The target is tRNA (guanine-N(1)-)-methyltransferase from Protochlamydia amoebophila.

Target sequence: MIVDILSLFPGYFKGPFDESILKRAQEKGLLTIRLTDIRDFADNRFHRVDDRPYGGGPGMVMMPQPVTMAIQHVKTPEAKVIYLSPQGRTLNAVKCRQLALEKHLILLCGHYEGIDQRVLDEEVDEEISIGDYVLTNGCLAAIVLLDAFSRFIPGVLGHPSAAAEDSFEGGLLDYPHYTRPEVFQGCSVPNVLLSGNHQEIAKWRHEQALKKTQEIRPDLLA

Starting minibinder: DRWDRSFDFLFRQLGEGLTPAQRARLREWWSAPKPGDLFPALGFSEAEARRFAESFAHMSYYERFKFLLEELRREERR

Every structure and every change in binding described here is a computational prediction, unconfirmed by measurement.

## Step 1: Serine at position 61

The swap p.Tyr61Ser, at the start of the binder's helix 5, makes predicted binding weaker. Tyr61 lies against the target's Lys75, Thr76 and Pro77, and its main chain hydrogen-bonds to that of Lys75. Serine keeps this bond and adds hydrogen bonds to the target's Gln72, but gives up the packing on the loop. Binder Arg2 and Trp3 pick up contacts, while binder Gln13 stops packing against target Gln65. The gains apparently cannot replace a ring that fits the loop, and the starting design remains the incumbent.

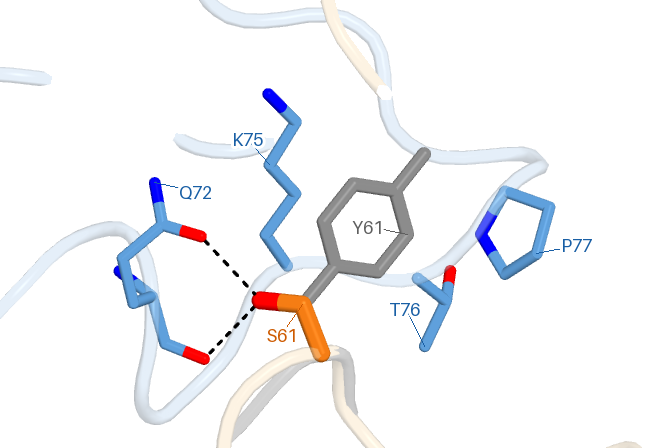
The p.Tyr61Ser swap, with the old side chain in gray, the new one in orange, and target Gln72, Lys75, Thr76 and Pro77 in blue. Throughout, dashed lines are the polar contacts of just the one model drawn; the text goes by what most predictions agree on, which may be fewer bonds.

## Step 2: Aspartate at position 60

In the binder loop just before helix 5, p.Ser60Asp is strongly disfavored by the calculation. Ser60 hydrogen-bonds to the backbone of target His73 and sits against target Val74. With aspartate the binder cannot be placed reliably, so there are no new contacts to interpret. A carboxylate is larger than a hydroxyl, costly to bury and normally unable to donate a hydrogen bond, which may explain the result. Ser60 stays.

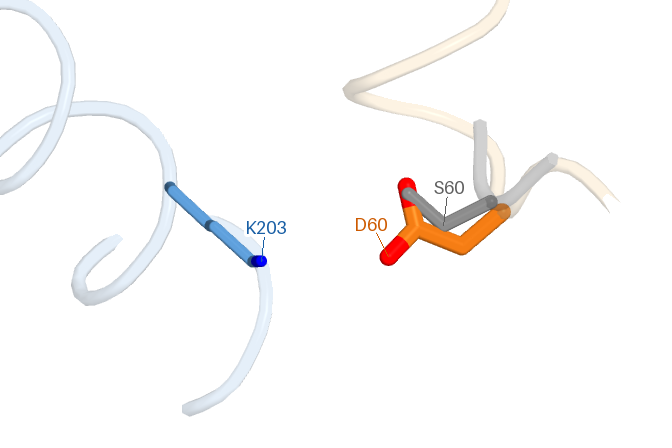
The p.Ser60Asp swap, with the old binder laid onto the new pose and target Lys203 drawn.

## Step 3: Asparagine at position 2

With p.Arg2Asn in helix 1, predicted binding is essentially unchanged. Arg2 forms a salt bridge with the target's Asp125 and hydrogen-bonds to the target backbone at Glu122 and Val124. The shorter asparagine only grazes the target's Lys75 and Glu122, and binder Tyr62 loses contact with target Met69. Binder Arg5, however, takes up a hydrogen bond to the Glu122 backbone, perhaps covering part of the loss. The swap is not kept.

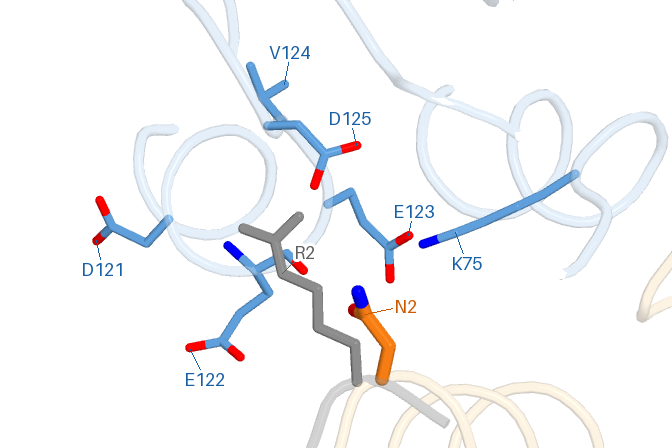
The p.Arg2Asn swap, shown with target Lys75 and the stretch from Asp121 to Asp125.

## Step 4: Positions 4, 54 and 70

Together, p.Asp4Gln in helix 1, p.Glu54Ala in helix 4 and p.Glu70Asp in helix 5 are expected to help slightly. None of these positions touches the target consistently, before or after. The only interface change, a lost contact between binder Tyr62 and target Met69, does not explain a gain. The binder sheds some negative charge, but no single swap can be credited. All three pass into the new incumbent.

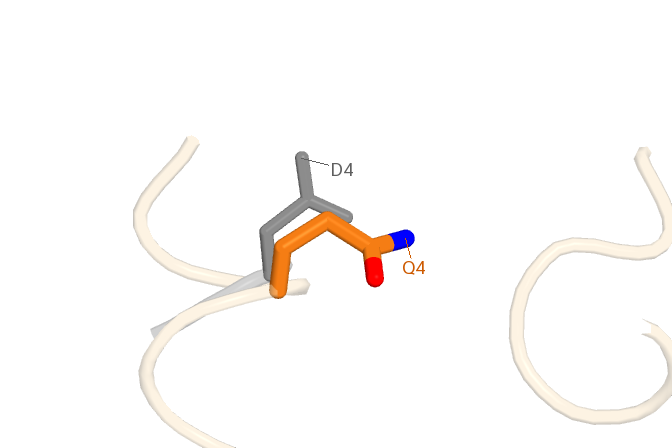
The p.Asp4Gln swap, with no target residue near enough to draw.

## Step 5: Proline at position 57

The calculation slightly favors p.Ala57Pro, in helix 4. Neither alanine nor proline holds a contact with the target, so the interface offers no explanation. Proline restricts the backbone and might steady the approach to binder Ser60 and Tyr61, though that is conjecture. Pro57 is carried forward.

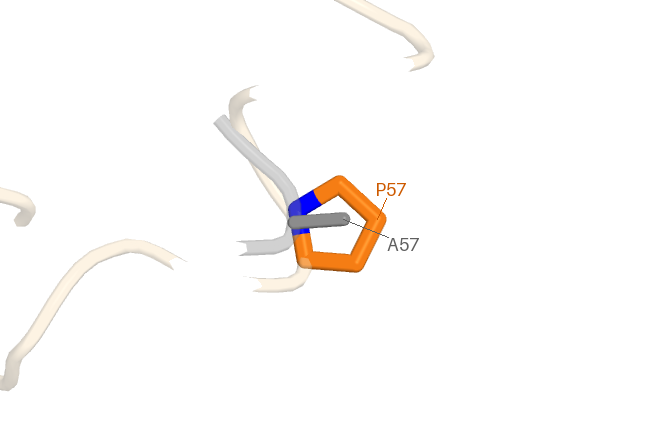
The p.Ala57Pro swap, with no target residue within drawing range.

## Step 6: Valine at position 13

Back in helix 1, p.Gln13Val is predicted to destabilize the complex. Gln13 rests on the target's Gln65 and Met69 and hydrogen-bonds to Gln65, whereas valine reaches only Met69. Other contacts shift both ways: binder Ser6 gains a hydrogen bond to target Gln72, for instance, while binder Arg2 loses one to the target's Asp121 backbone and approaches the like charge of target Lys75. Valine is probably too short to cover this patch, and its beta-branching suits a helix poorly. The incumbent stands.

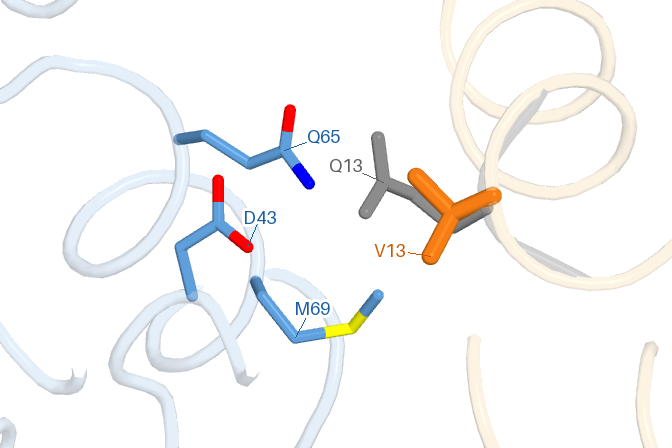
The p.Gln13Val swap, shown with target Asp43, Gln65 and Met69.

## Step 7: Tryptophan at position 61

The design carrying p.Tyr61Trp is expected to be a much weaker binder. In the incumbent, Tyr61 nestles against the target's Gln72, Lys75, Thr76 and Pro77 while holding its main-chain bond to Lys75. Tryptophan yields no trustworthy arrangement of the complex. Aromatic character alone seems insufficient, and the bulkier indole may not fit where the two backbones run so close. Tyr61 is retained.

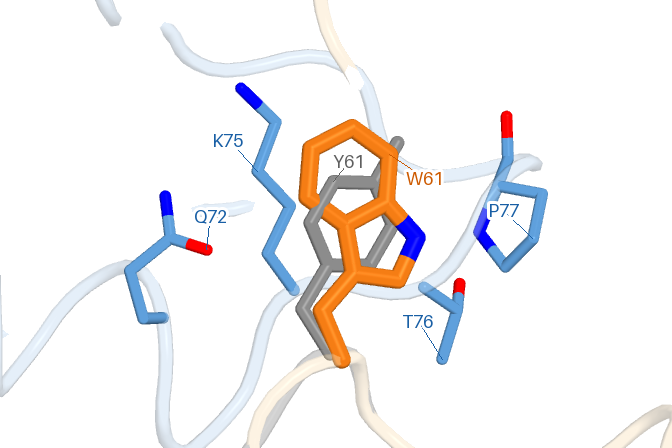
The p.Tyr61Trp swap, shown with target Gln72, Lys75, Thr76 and Pro77.

## Step 8: Arginine at position 58

Predicted binding is weaker with p.His58Arg, in helix 4. Histidine and arginine each merely brush target Thr76. Farther off, binder Arg2 loses its hydrogen bond to the target's Asp121 backbone and comes near the positive charge of target Lys75, while binder Ser6 gains a hydrogen bond to target Gln72. These mixed, indirect changes do not clearly account for the outcome. The swap is dropped.

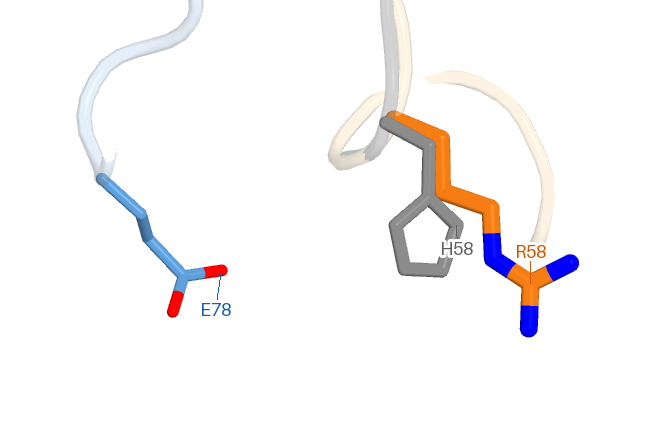
The p.His58Arg swap, shown with target Glu78.

## Step 9: Glutamate at position 10

The helix 1 swap p.Leu10Glu is expected to hurt badly. Leu10 leans on target Gln72, and with glutamate in its place the calculation finds no dependable binding mode. A likely reason is that a charge now occupies a nonpolar packing position, where it would have to shed water without compensation. The incumbent keeps its leucine.

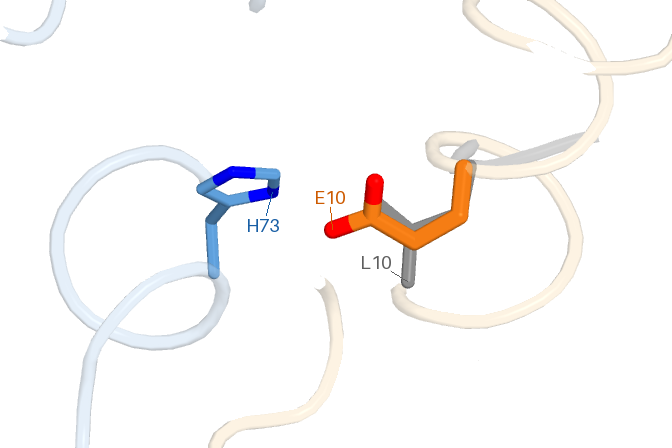
The p.Leu10Glu swap, with the old binder superimposed on the new pose and target His73 drawn.

## Step 10: Arginine at position 6

One helical turn earlier, p.Ser6Arg is predicted to stabilize the complex. The incumbent's serine hardly reaches the target's Gln72 and Glu123. Arginine lies along Gln72, hydrogen-bonds to it and forms a salt bridge with Glu123, while binder Leu10 and Leu14 settle onto target Met69.

There are costs. Arg6 sits near the like charge of target Lys75, binder Arg2 loses its bonds to target Asp121 and Asp125, and binder Arg5 no longer packs against target Glu122. The reach and charge of the new side chain appear to outweigh these, and this design becomes the incumbent.

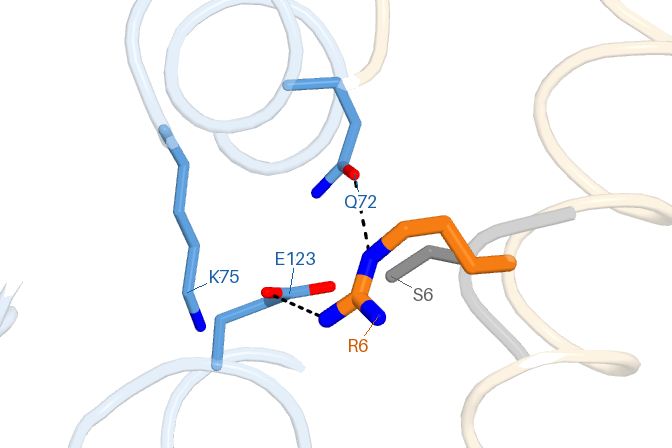
The p.Ser6Arg swap, shown with target Gln72, Lys75 and Glu123.

## Step 11: Methionine at position 64

The calculation is roughly indifferent to p.Arg64Met in helix 5. Both side chains rest against target Pro77, and the only addition is packing between binder Ser60 and target His73. This suggests that Arg64 contributes through its aliphatic stem, which methionine can imitate, more than through its charge. Arg64 stays.

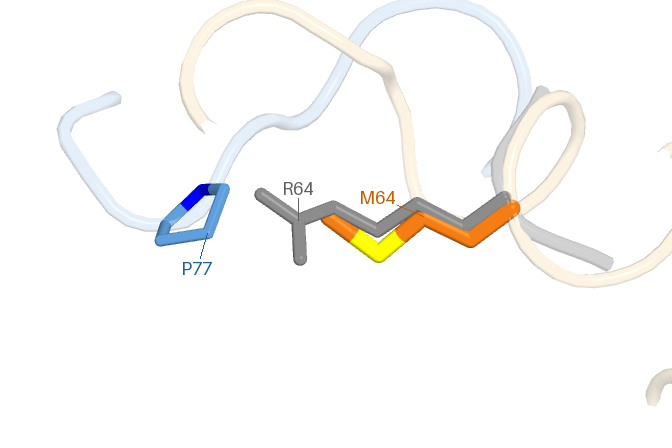
The p.Arg64Met swap beside target Pro77.

## Step 12: Isoleucine at position 44

In a binder loop, p.Phe44Ile makes predicted binding slightly weaker. Neither residue has a lasting contact with the target, yet packing is lost between binder Arg2 and target Glu122, and between binder Leu10 and target Met69. The smaller, branched side chain may disturb the binder's own fold enough to nudge helix 1. The swap is set aside.

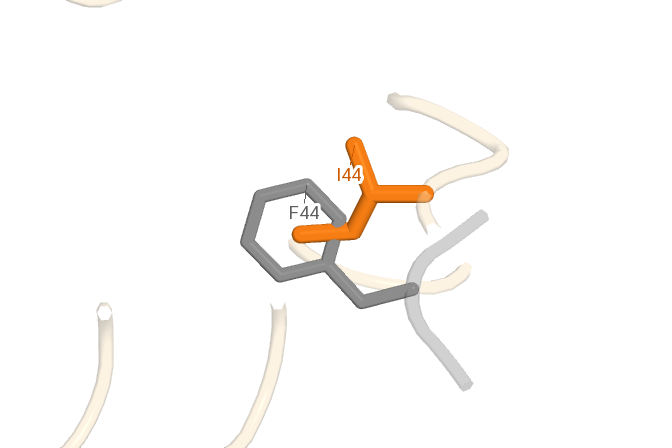
The p.Phe44Ile swap, with no target residue close enough to show.

## Step 13: Tyrosine at position 13

With p.Gln13Tyr, the design is expected to be a slightly stronger binder. Tyrosine gives up the hydrogen bond to target Gln65 but still covers that residue and target Met69, and it extends to Asp43 in a target loop. Binder Ser60 gains packing against target His73, while binder Leu14 and Tyr62 come off Met69. Set beside the valine result, this suggests that spanning the patch matters more than the hydrogen bond. Tyr13 joins the incumbent.

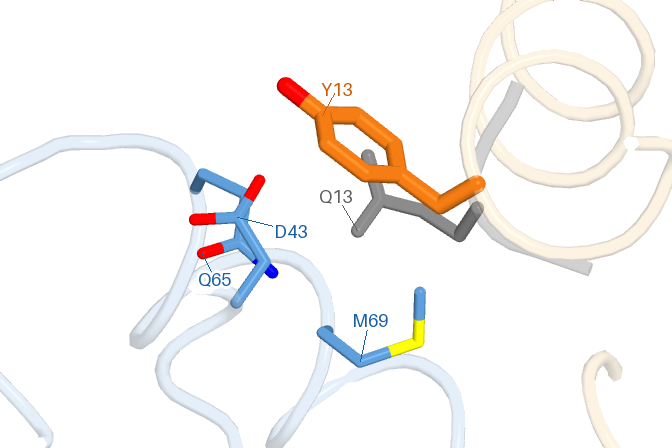
The p.Gln13Tyr swap, shown with target Asp43, Gln65 and Met69.

## Step 14: Glutamine at position 61

The swap p.Tyr61Gln is predicted to destabilize the complex severely. Tyrosine lies across the target loop from Lys75 to Pro77, whereas the glutamine variant cannot be positioned with any certainty. A flexible amide is presumably a poor substitute for a flat ring. With serine and tryptophan also disfavored, the site seems to select for tyrosine's particular size and shape. The incumbent is unchanged.

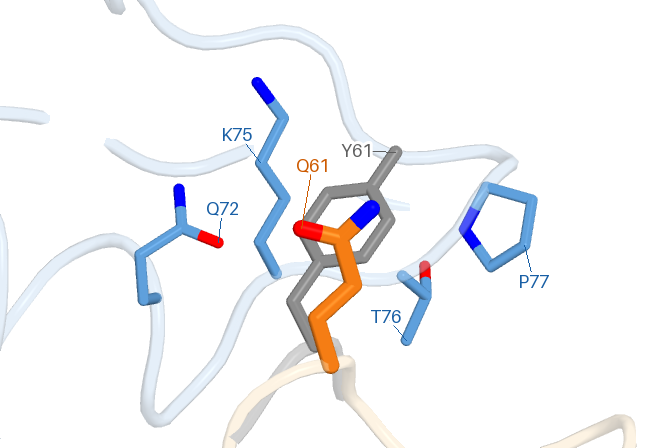
The p.Tyr61Gln swap, shown with target Gln72, Lys75, Thr76 and Pro77.

## Step 15: Positions 22, 44 and 71

Combining p.Gln22Glu in helix 2, p.Phe44Met in a loop and p.Glu71Arg in helix 5 leaves predicted binding about level. None of these residues, old or new, engages the target steadily, though binder Tyr13 loses its contact with target Asp43. The swaps could be individually neutral or could offset one another. None is kept.

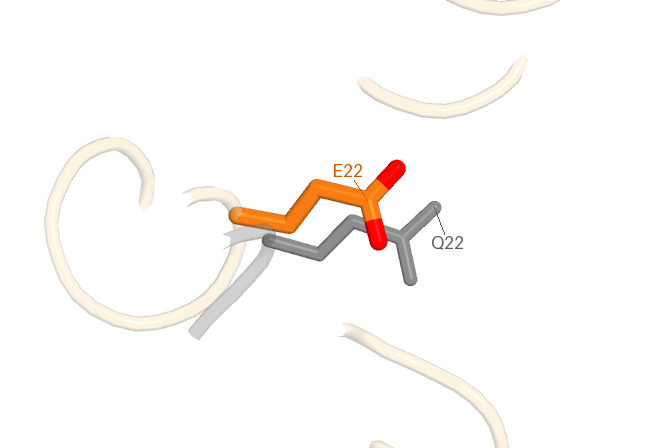
The p.Gln22Glu swap, with no target residue near enough to include.

## The resulting design

The best design overall is the incumbent from step 13, carrying p.Asp4Gln, p.Ser6Arg, p.Gln13Tyr, p.Glu54Ala, p.Ala57Pro and p.Glu70Asp. Its predicted binding is far stronger than that of the starting design, although confidence in the modelled interface is only moderate.

Final sequence: DRWQRRFDFLFRYLGEGLTPAQRARLREWWSAPKPGDLFPALGFSEAEARRFAASFPHMSYYERFKFLLDELRREERR

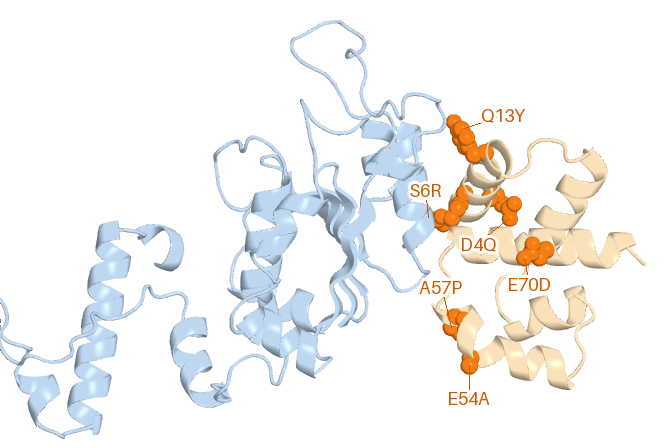
The whole final complex, with the target in pale blue, the binder in pale orange and the side chains that differ from the start as orange spheres.

## What the predictions favor

The predictions favor a binder that covers the target helix from Gln65 to Val74, the following loop through Pro77, and the acidic pair Glu122 and Glu123. On binder helix 1, Phe9 and Leu10 supply nonpolar packing around target Gln72, though Phe9 is never varied. Position 6 does better with a long, positive side chain that reaches target Gln72 and Glu123. Position 13 prefers one large enough to span target Gln65 and Met69, with tyrosine slightly ahead of glutamine. Binder Arg2 and Arg5 engage target Glu122, although asparagine is tolerated at position 2.

The other half of the interface rests on binder Ser60, Tyr61 and Tyr62, which hydrogen-bond to the target backbone between Gln72 and Lys75. Among the residues tried, the calculation prefers the small, neutral serine at 60 and tyrosine at 61. At position 64, either arginine or methionine supplies a chain to lay against target Pro77.

The predictions argue most strongly against an acidic residue at binder position 10 or 60, and against tryptophan or glutamine at 61. They also disfavor serine at 61, valine at 13, arginine at 58 and, mildly, isoleucine at 44. Swaps away from the interface shift predicted binding slightly at most.